Target, cathepsin X from a nematode of the order Rhabditida (possibly a single domain of it): MNCRRLGKRFSPCGIAATKAFTTYAGGIYNEKTNDDIDHIISVHGWGVDPESSVPYWIGRNSWGTPWGENGWFRIVTSEYKNSSSKYNLKIEEDCVWADPIV

Starting binder, a 117-residue nanobody: DVQLVESGGGVVQPGGSLRLSCVASGYSIIYLIMGWYRQAPGKEREKVAHINLLGVAYYADSAKGRFTISRDESKNTVYLQMNSLRPEDTAAYYCRALSYDYNILYWGQGTLVTVSS

A model of the two together, with the target as the first chain:
Amino acid sequence: MNCRRLGKRFSPCGIAATKAFTTYAGGIYNEKTNDDIDHIISVHGWGVDPESSVPYWIGRNSWGTPWGENGWFRIVTSEYKNSSSKYNLKIEEDCVWADPIV
Amino acid sequence: DVQLVESGGGVVQPGGSLRLSCVASGYSIIYLIMGWYRQAPGKEREKVAHINLLGVAYYADSAKGRFTISRDESKNTVYLQMNSLRPEDTAAYYCRALSYDYNILYWGQGTLVTVSS
């Protein structure tokens, strides 16, 4: 299951919350790591940077508004360097796409 | 609160098999990302395998082809079947759970696996 196909407002996803990510202050993040998923965030959407053509996820973290982009972050998708999950903290590996059951 | 209890460790000869069990209590494993980690003496803890919320398994390179992670939702239990064991697999094996609802990481106390002739 992957987060890239969001038909909803947001999706809870696991990430590898590395030491480097704890100091993220903005921009479209990438980090090559083998660390395992240990933290849950929510993916709210995606975009493509118009200058670099880099596709990215838009996420909300739980570390407060001083962190990141006012508590938000942008992070490369698995298409970055054709790398699967090597550069995006494994954000696409463990997501929940739960539709409401009517 | 989630509690994890591992069992099934022991001493086995090279080429042998062991099955580790991790019984979770306090929460259903269908809402937990469950995994197995190990730590050999003098080394850092490393991932062996995990199973996601949909039951899809992921393995470290050292485990592929020899180890199988699985779960039994009715027993709230995650297993690690370890085959073709080698002396390099000697370690303390730890069960880990990541709770989606609470965003909390839980560890078991560990079970010791010794592979020696």

The site combines strand residues of the target (P12 to G14, D38 to I40 and D94 to V96) with loop residues (D36, I37, S62, E93, I101 and V102). It offers acidic side chains alongside a hydrophobic patch formed by P12, I40 and V96. The nanobody meets it with CDR1, CDR2, CDR3 and framework residues Y37 and K47. Numbering runs sequentially along each chain and follows no antibody scheme.

All structures and outcomes here are computed, and none is measured by experiment. Each trial mutates the best binder so far, called the reference, and is compared with it.

Trial 1 is N52R+S99L. In the binder, N52 of CDR2 rests against target D94, and S99 of CDR3 grazes target I40. The pair is predicted to impair binding severely. The variant has no reliable pose, so its contacts cannot be read. Both replacements are larger and may crowd the interface, but we cannot tell which is responsible.

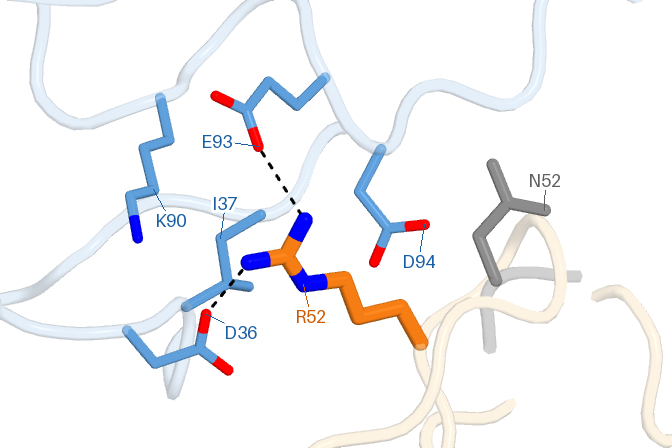
N52R with target residues including E93 and D94, showing the old side chain in gray, the new one in orange and the target's residues in blue. Dashes in these pictures mark polar contacts in a single prediction; the text goes by what most predictions agree on, which may be fewer bonds.

Trial 2, Y100D+N103Y, changes CDR3. Binder Y100 lies on the target's hydrophobic patch and hydrogen-bonds to the backbone of D94. Binder N103 sits against target H39 and I40, hydrogen-bonding to the histidine and to the I40 backbone. These mutations leave the nanobody a much weaker predicted binder, and its placement becomes uncertain. A carboxylate on a hydrophobic patch could be costly, as could a bulky ring replacing a small hydrogen-bonding amide.

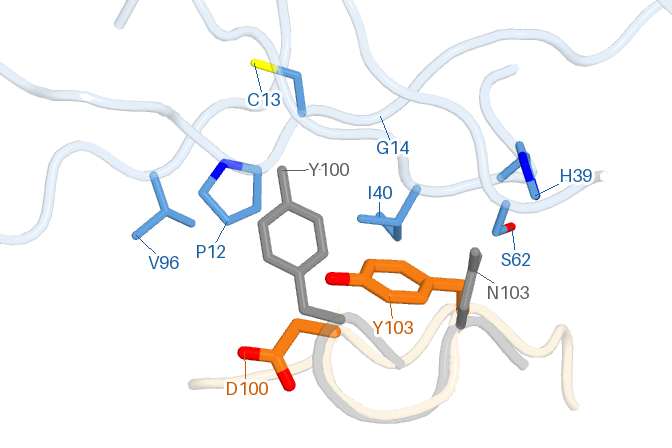
Y100D+N103Y laid onto the earlier design's pose, with target P12, H39, I40 and V96.

Trial 3 is H50N, at a CDR2 histidine that hydrogen-bonds to target D94. The variant's predicted affinity is about the same, and the reference stays. The asparagine makes no lasting contact, and binder N103 stops packing against target H39. The histidine's hydrogen bond therefore seems dispensable in this design.

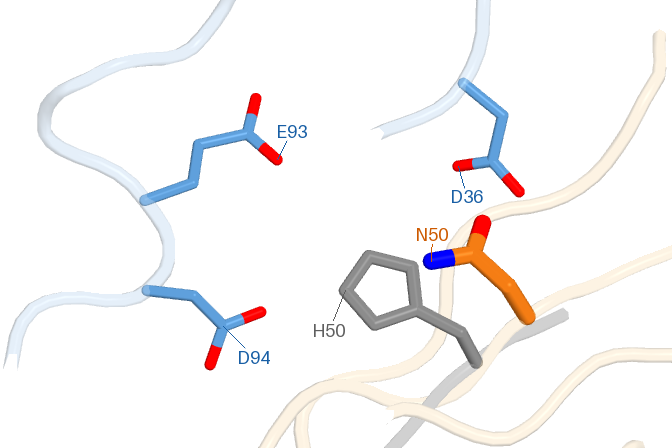
H50N with target D36, E93 and D94.

Trial 4 is L54E, at a CDR2 leucine that has no consistent contact with the target. With L54E, modelled binding holds steady. The glutamate only brushes target C95, probably too lightly to matter, and it is not kept.

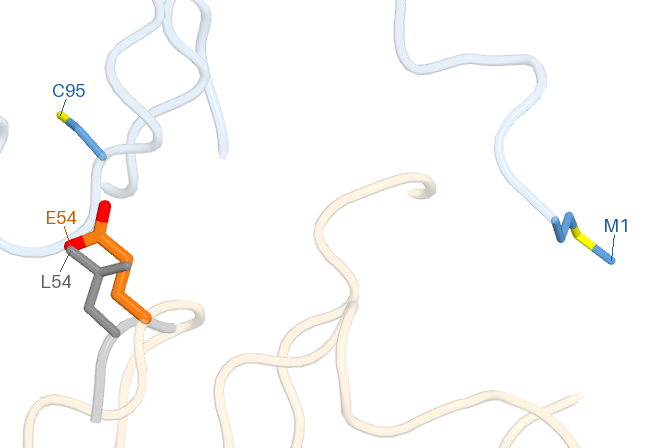
L54E with target M1 and C95.

Trial 5, Y100K+L105R, replaces the CDR3 tyrosine on the hydrophobic patch and a CDR3 leucine that just reaches target D38. Together they are predicted to impair binding greatly, and no dependable pose emerges. Positive charge might seem a natural match for an acidic site, but the lysine replaces a residue on its nonpolar part. That mismatch is a possible cause, though the arginine may also contribute.

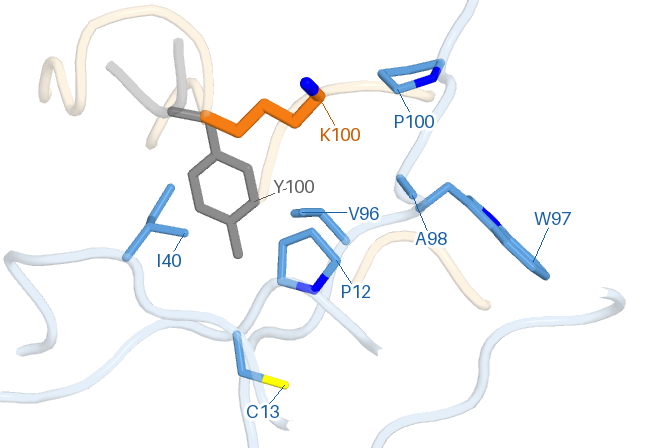
Y100K with target residues including P12, I40 and V96.

Trial 6 is S99D, at the CDR3 serine that lightly touches target I40. It leaves the nanobody a weaker predicted binder, again without a trustworthy pose. Since the leucine variant also lost its pose, this position may need a small residue to preserve the loop's shape, although that earlier trial included another mutation.

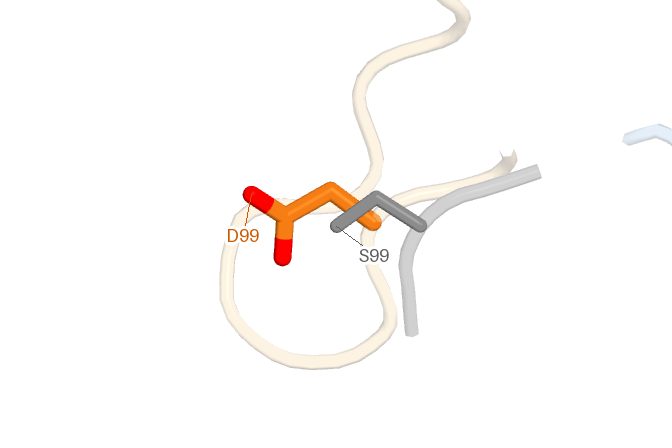
S99D, with no target residue close enough to be drawn.

Trial 7, Y100A, removes the ring that lies on target P12, I40 and V96, along with the hydroxyl. The variant's computed affinity is roughly maintained, and the reference is unchanged. Alanine keeps only a faint contact with I40. The contacts do not explain why so much can be lost at so little cost, which warns us against judging a residue's importance by how much it touches.

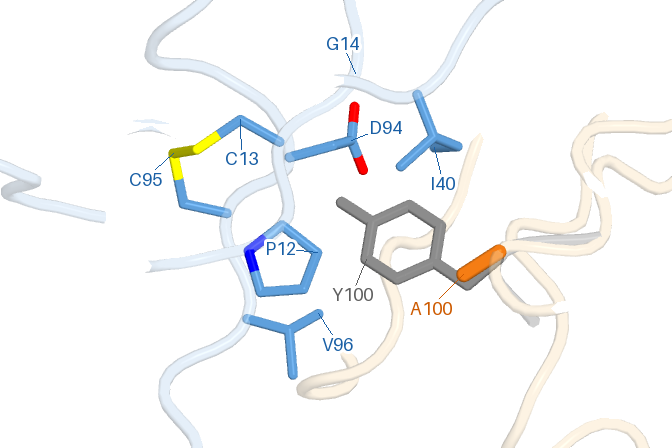
Y100A with target residues including P12, I40, D94 and V96.

Trial 8 is L53A, at a CDR2 leucine that leans on target V96. With L53A, predicted binding improves, and the variant becomes the reference. The alanine hardly reaches V96, so the gain does not come from more contact at this position. A smaller side chain may let CDR2 settle better against the target.

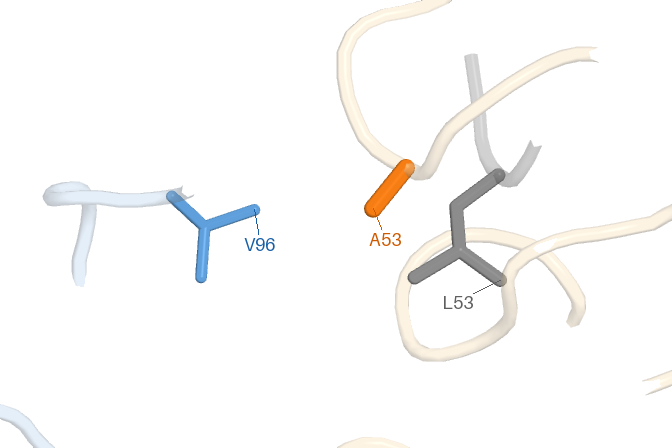
L53A with target V96.

Trial 9 is Y100L, made on the L53A reference, where the tyrosine still covers the patch and hydrogen-bonds to the backbone of target D94. This mutation is predicted to impair binding and is dropped. Leucine keeps I40 and V96 but loses P12 and the hydrogen bond. Binder N52 also gives up a hydrogen bond that it makes to D94 in this reference. Since alanine was tolerated, lost tyrosine contacts are an incomplete explanation, and the branched leucine may instead disturb how the neighboring loops sit.

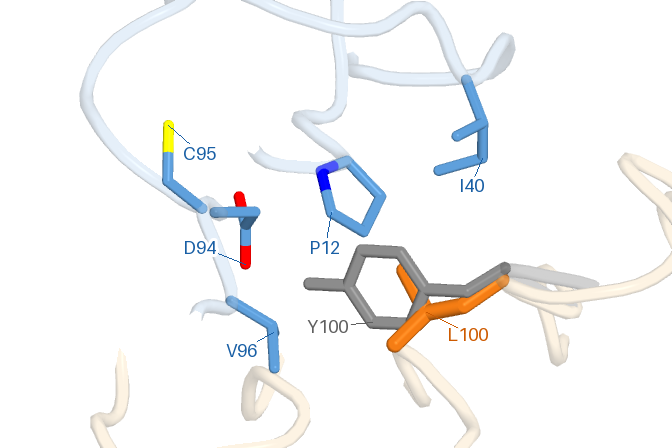
Y100L with target residues including P12, I40, D94 and V96.

Trial 10 is Y58R. This CDR2 tyrosine lies against target E93 and hydrogen-bonds to its backbone. Y58R makes the nanobody a stronger predicted binder and joins L53A in the reference. Arginine preserves both interactions and adds a salt bridge to target D94, the likely source of the gain. Elsewhere, binder K47 is no longer close to the like-charged target K90, which may help too. Binder I33 loses its contact with D94, and N52 its hydrogen bond to the E93 backbone.

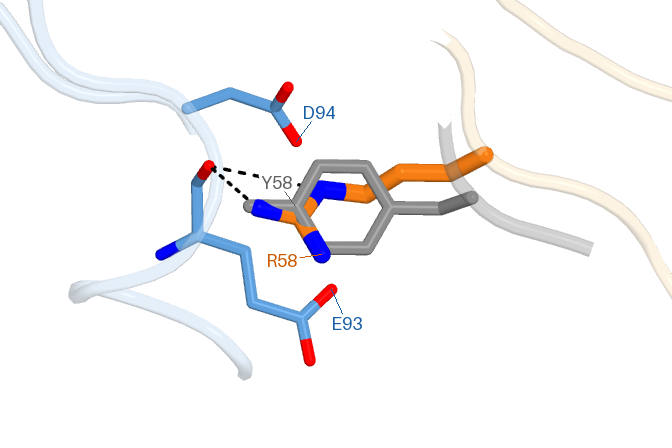
Y58R with target E93 and D94.

Trial 11, R58H+Y100I, replaces the arginine that engages target E93 and D94 and the tyrosine on the hydrophobic patch. The variant's predicted affinity decreases. Histidine still touches E93 but makes neither the salt bridge nor the hydrogen bond. Isoleucine covers P12, I40 and V96 without bonding to the D94 backbone. Binder K47 also returns to the vicinity of target K90, and binder L54 loses a contact it had acquired with V96. Losing the salt bridge is a plausible cause, but the two mutations cannot be separated.

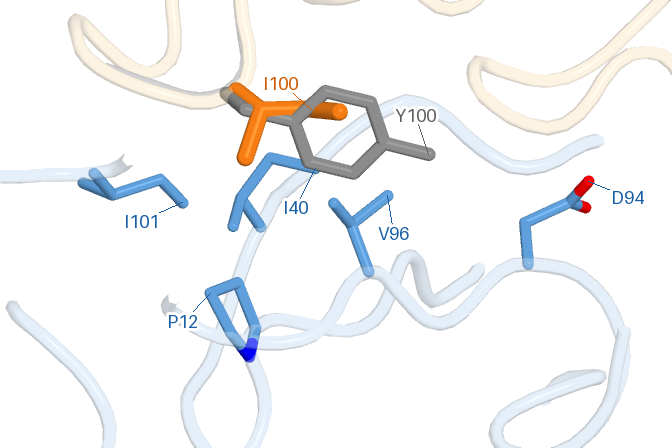
Y100I with target residues including P12, I40, D94 and V96.

Trial 12 is Y100L on the L53A+Y58R reference, where the tyrosine has the same contacts as before. With the leucine, modelled binding weakens. It again holds I40 and V96 while losing P12 and the backbone hydrogen bond, and this time binder H50 comes away from target I37. The repeat suggests that hydrophobicity alone does not ensure a good fit here.

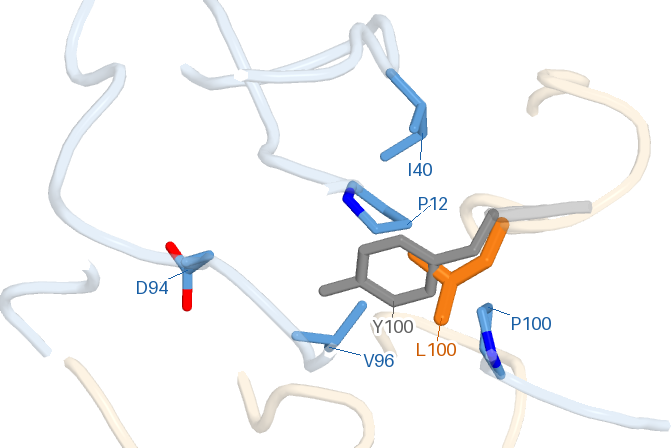
Y100L with target residues including P12, I40, D94 and V96.

Trial 13 is I29S+L105V. Binder I29 in CDR1 has no stable target contact, while L105 in CDR3 now rests on target D38. The pair is predicted to improve binding, and both are carried forward. Serine makes no steady contact either, and valine remains on D38, so the contact changes lie elsewhere. Binder L32 gains contact with target I40, and I33 regains D94. Meanwhile K47 stops packing on D36, H50 leaves I37, and Y100 loses its hydrogen bond to the D94 backbone. The smaller side chains may allow a shift that favors CDR1, but neither mutation can be credited alone.

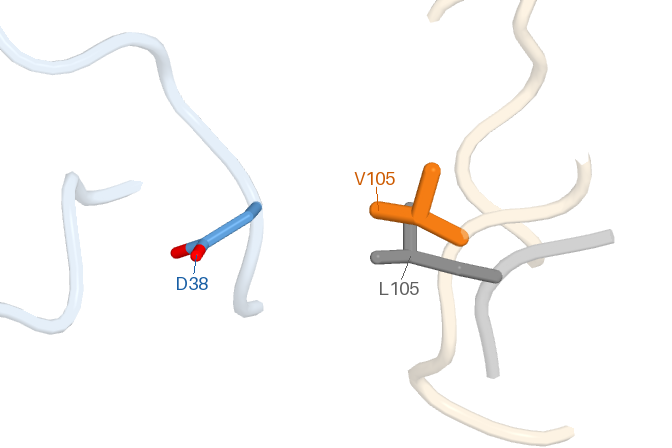
L105V with target D38.

Trial 14 is A57L, at a CDR2 position without regular target contact. It leaves the nanobody about as good a predicted binder, and the alanine is retained. Leucine finds no partner on the target, which probably explains the lack of gain. Binder H50 stops packing against D94 at no evident cost.

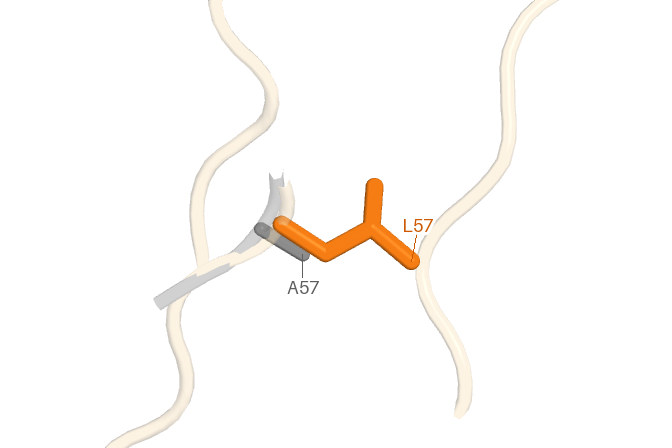
A57L, with no target residue near enough to be drawn.

Trial 15, N52Q+L54D, changes CDR2. Binder N52 sits against target D94 and hydrogen-bonds to it, and L54 rests on target V96. The variant's computed affinity decreases. Glutamine keeps a hydrogen bond to D94 and adds one to the E93 backbone, but no longer packs on D94, while aspartate loses V96. An acid was tolerated at position 54 when the leucine had no steady contact, so the loss of V96 may be what matters now. The longer glutamine could also be responsible.

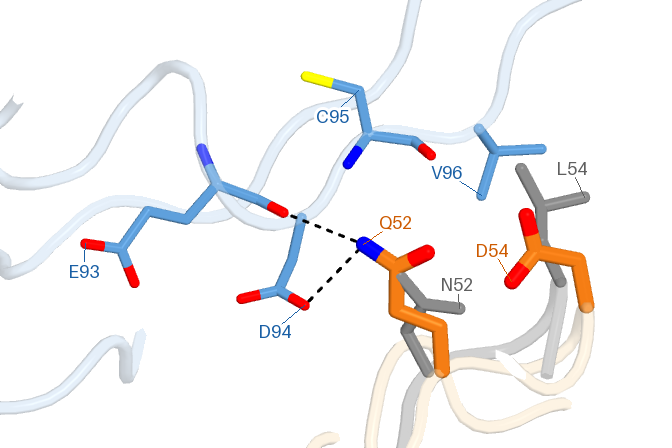
N52Q+L54D with target E93, D94, C95 and V96.

Trial 16 is S28I+Y100L. Binder S28 in CDR1 makes no persistent contact, and Y100 now touches only target P12 and I40. With this pair, predicted binding holds steady, so the reference stands. Isoleucine does not engage the target, leucine keeps only I40, and binder L54 slips off V96. Leucine may be less disruptive at position 100 in this shifted interface, or S28I may offset a loss.

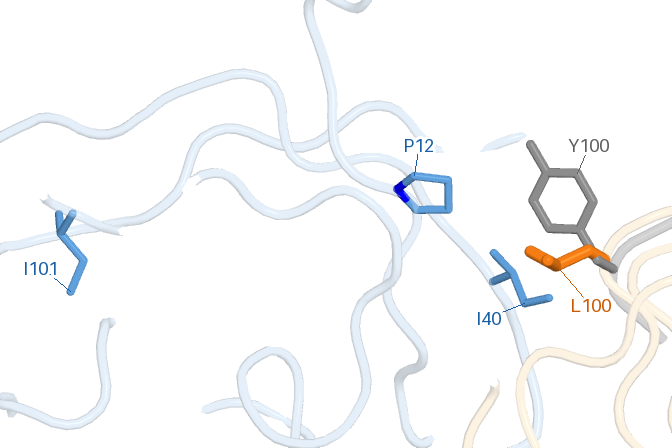
Y100L with target P12, I40 and I101.

The best design overall is the reference from trial 13, carrying I29S+L53A+Y58R+L105V. It is predicted to bind far better than the starting nanobody, and its interface is modelled with confidence.

Its sequence is: DVQLVESGGGVVQPGGSLRLSCVASGYSSIYLIMGWYRQAPGKEREKVAHINALGVARYADSAKGRFTISRDESKNTVYLQMNSLRPEDTAAYYCRALSYDYNIVYWGQGTLVTVSS

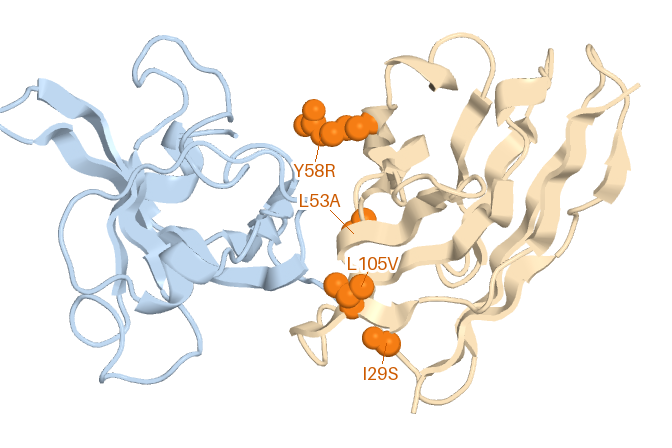
The final complex, with the target in pale blue, the binder in pale orange and the side chains that differ from the start as orange spheres.

For this target, the predictions favor meeting the acidic residues with hydrogen-bond donors and well-placed positive charges. The clearest case is binder R58, which reaches both target E93 and D94, supported at D94 by N52 and the more replaceable H50. Binder Y37 and K47 engage target D36, R96 bonds to the I37 backbone, and the small amide of N103 bonds to H39 and the I40 backbone. These last four positions were never varied alone, so their roles rest mainly on the modelled structure.

On the nonpolar surface, the predictions favor hydrophobic side chains that fit without crowding. Binder L32, L98 and Y100 gather on target I40, with Y100 extending to P12, while L54 covers V96, I33 meets I37, and I30 reaches I101 and V102. A small residue is favored at position 53, as is the combination of S29 and V105. Tyrosine is the safest choice at 100, although alanine was tolerated in the starting design and leucine's effect depends on context. The predictions argue against replacing S99 with aspartate and, less certainly because other mutations came with them, against charge at 100, bulk at 99 or 103, longer side chains at 52 and histidine at 58.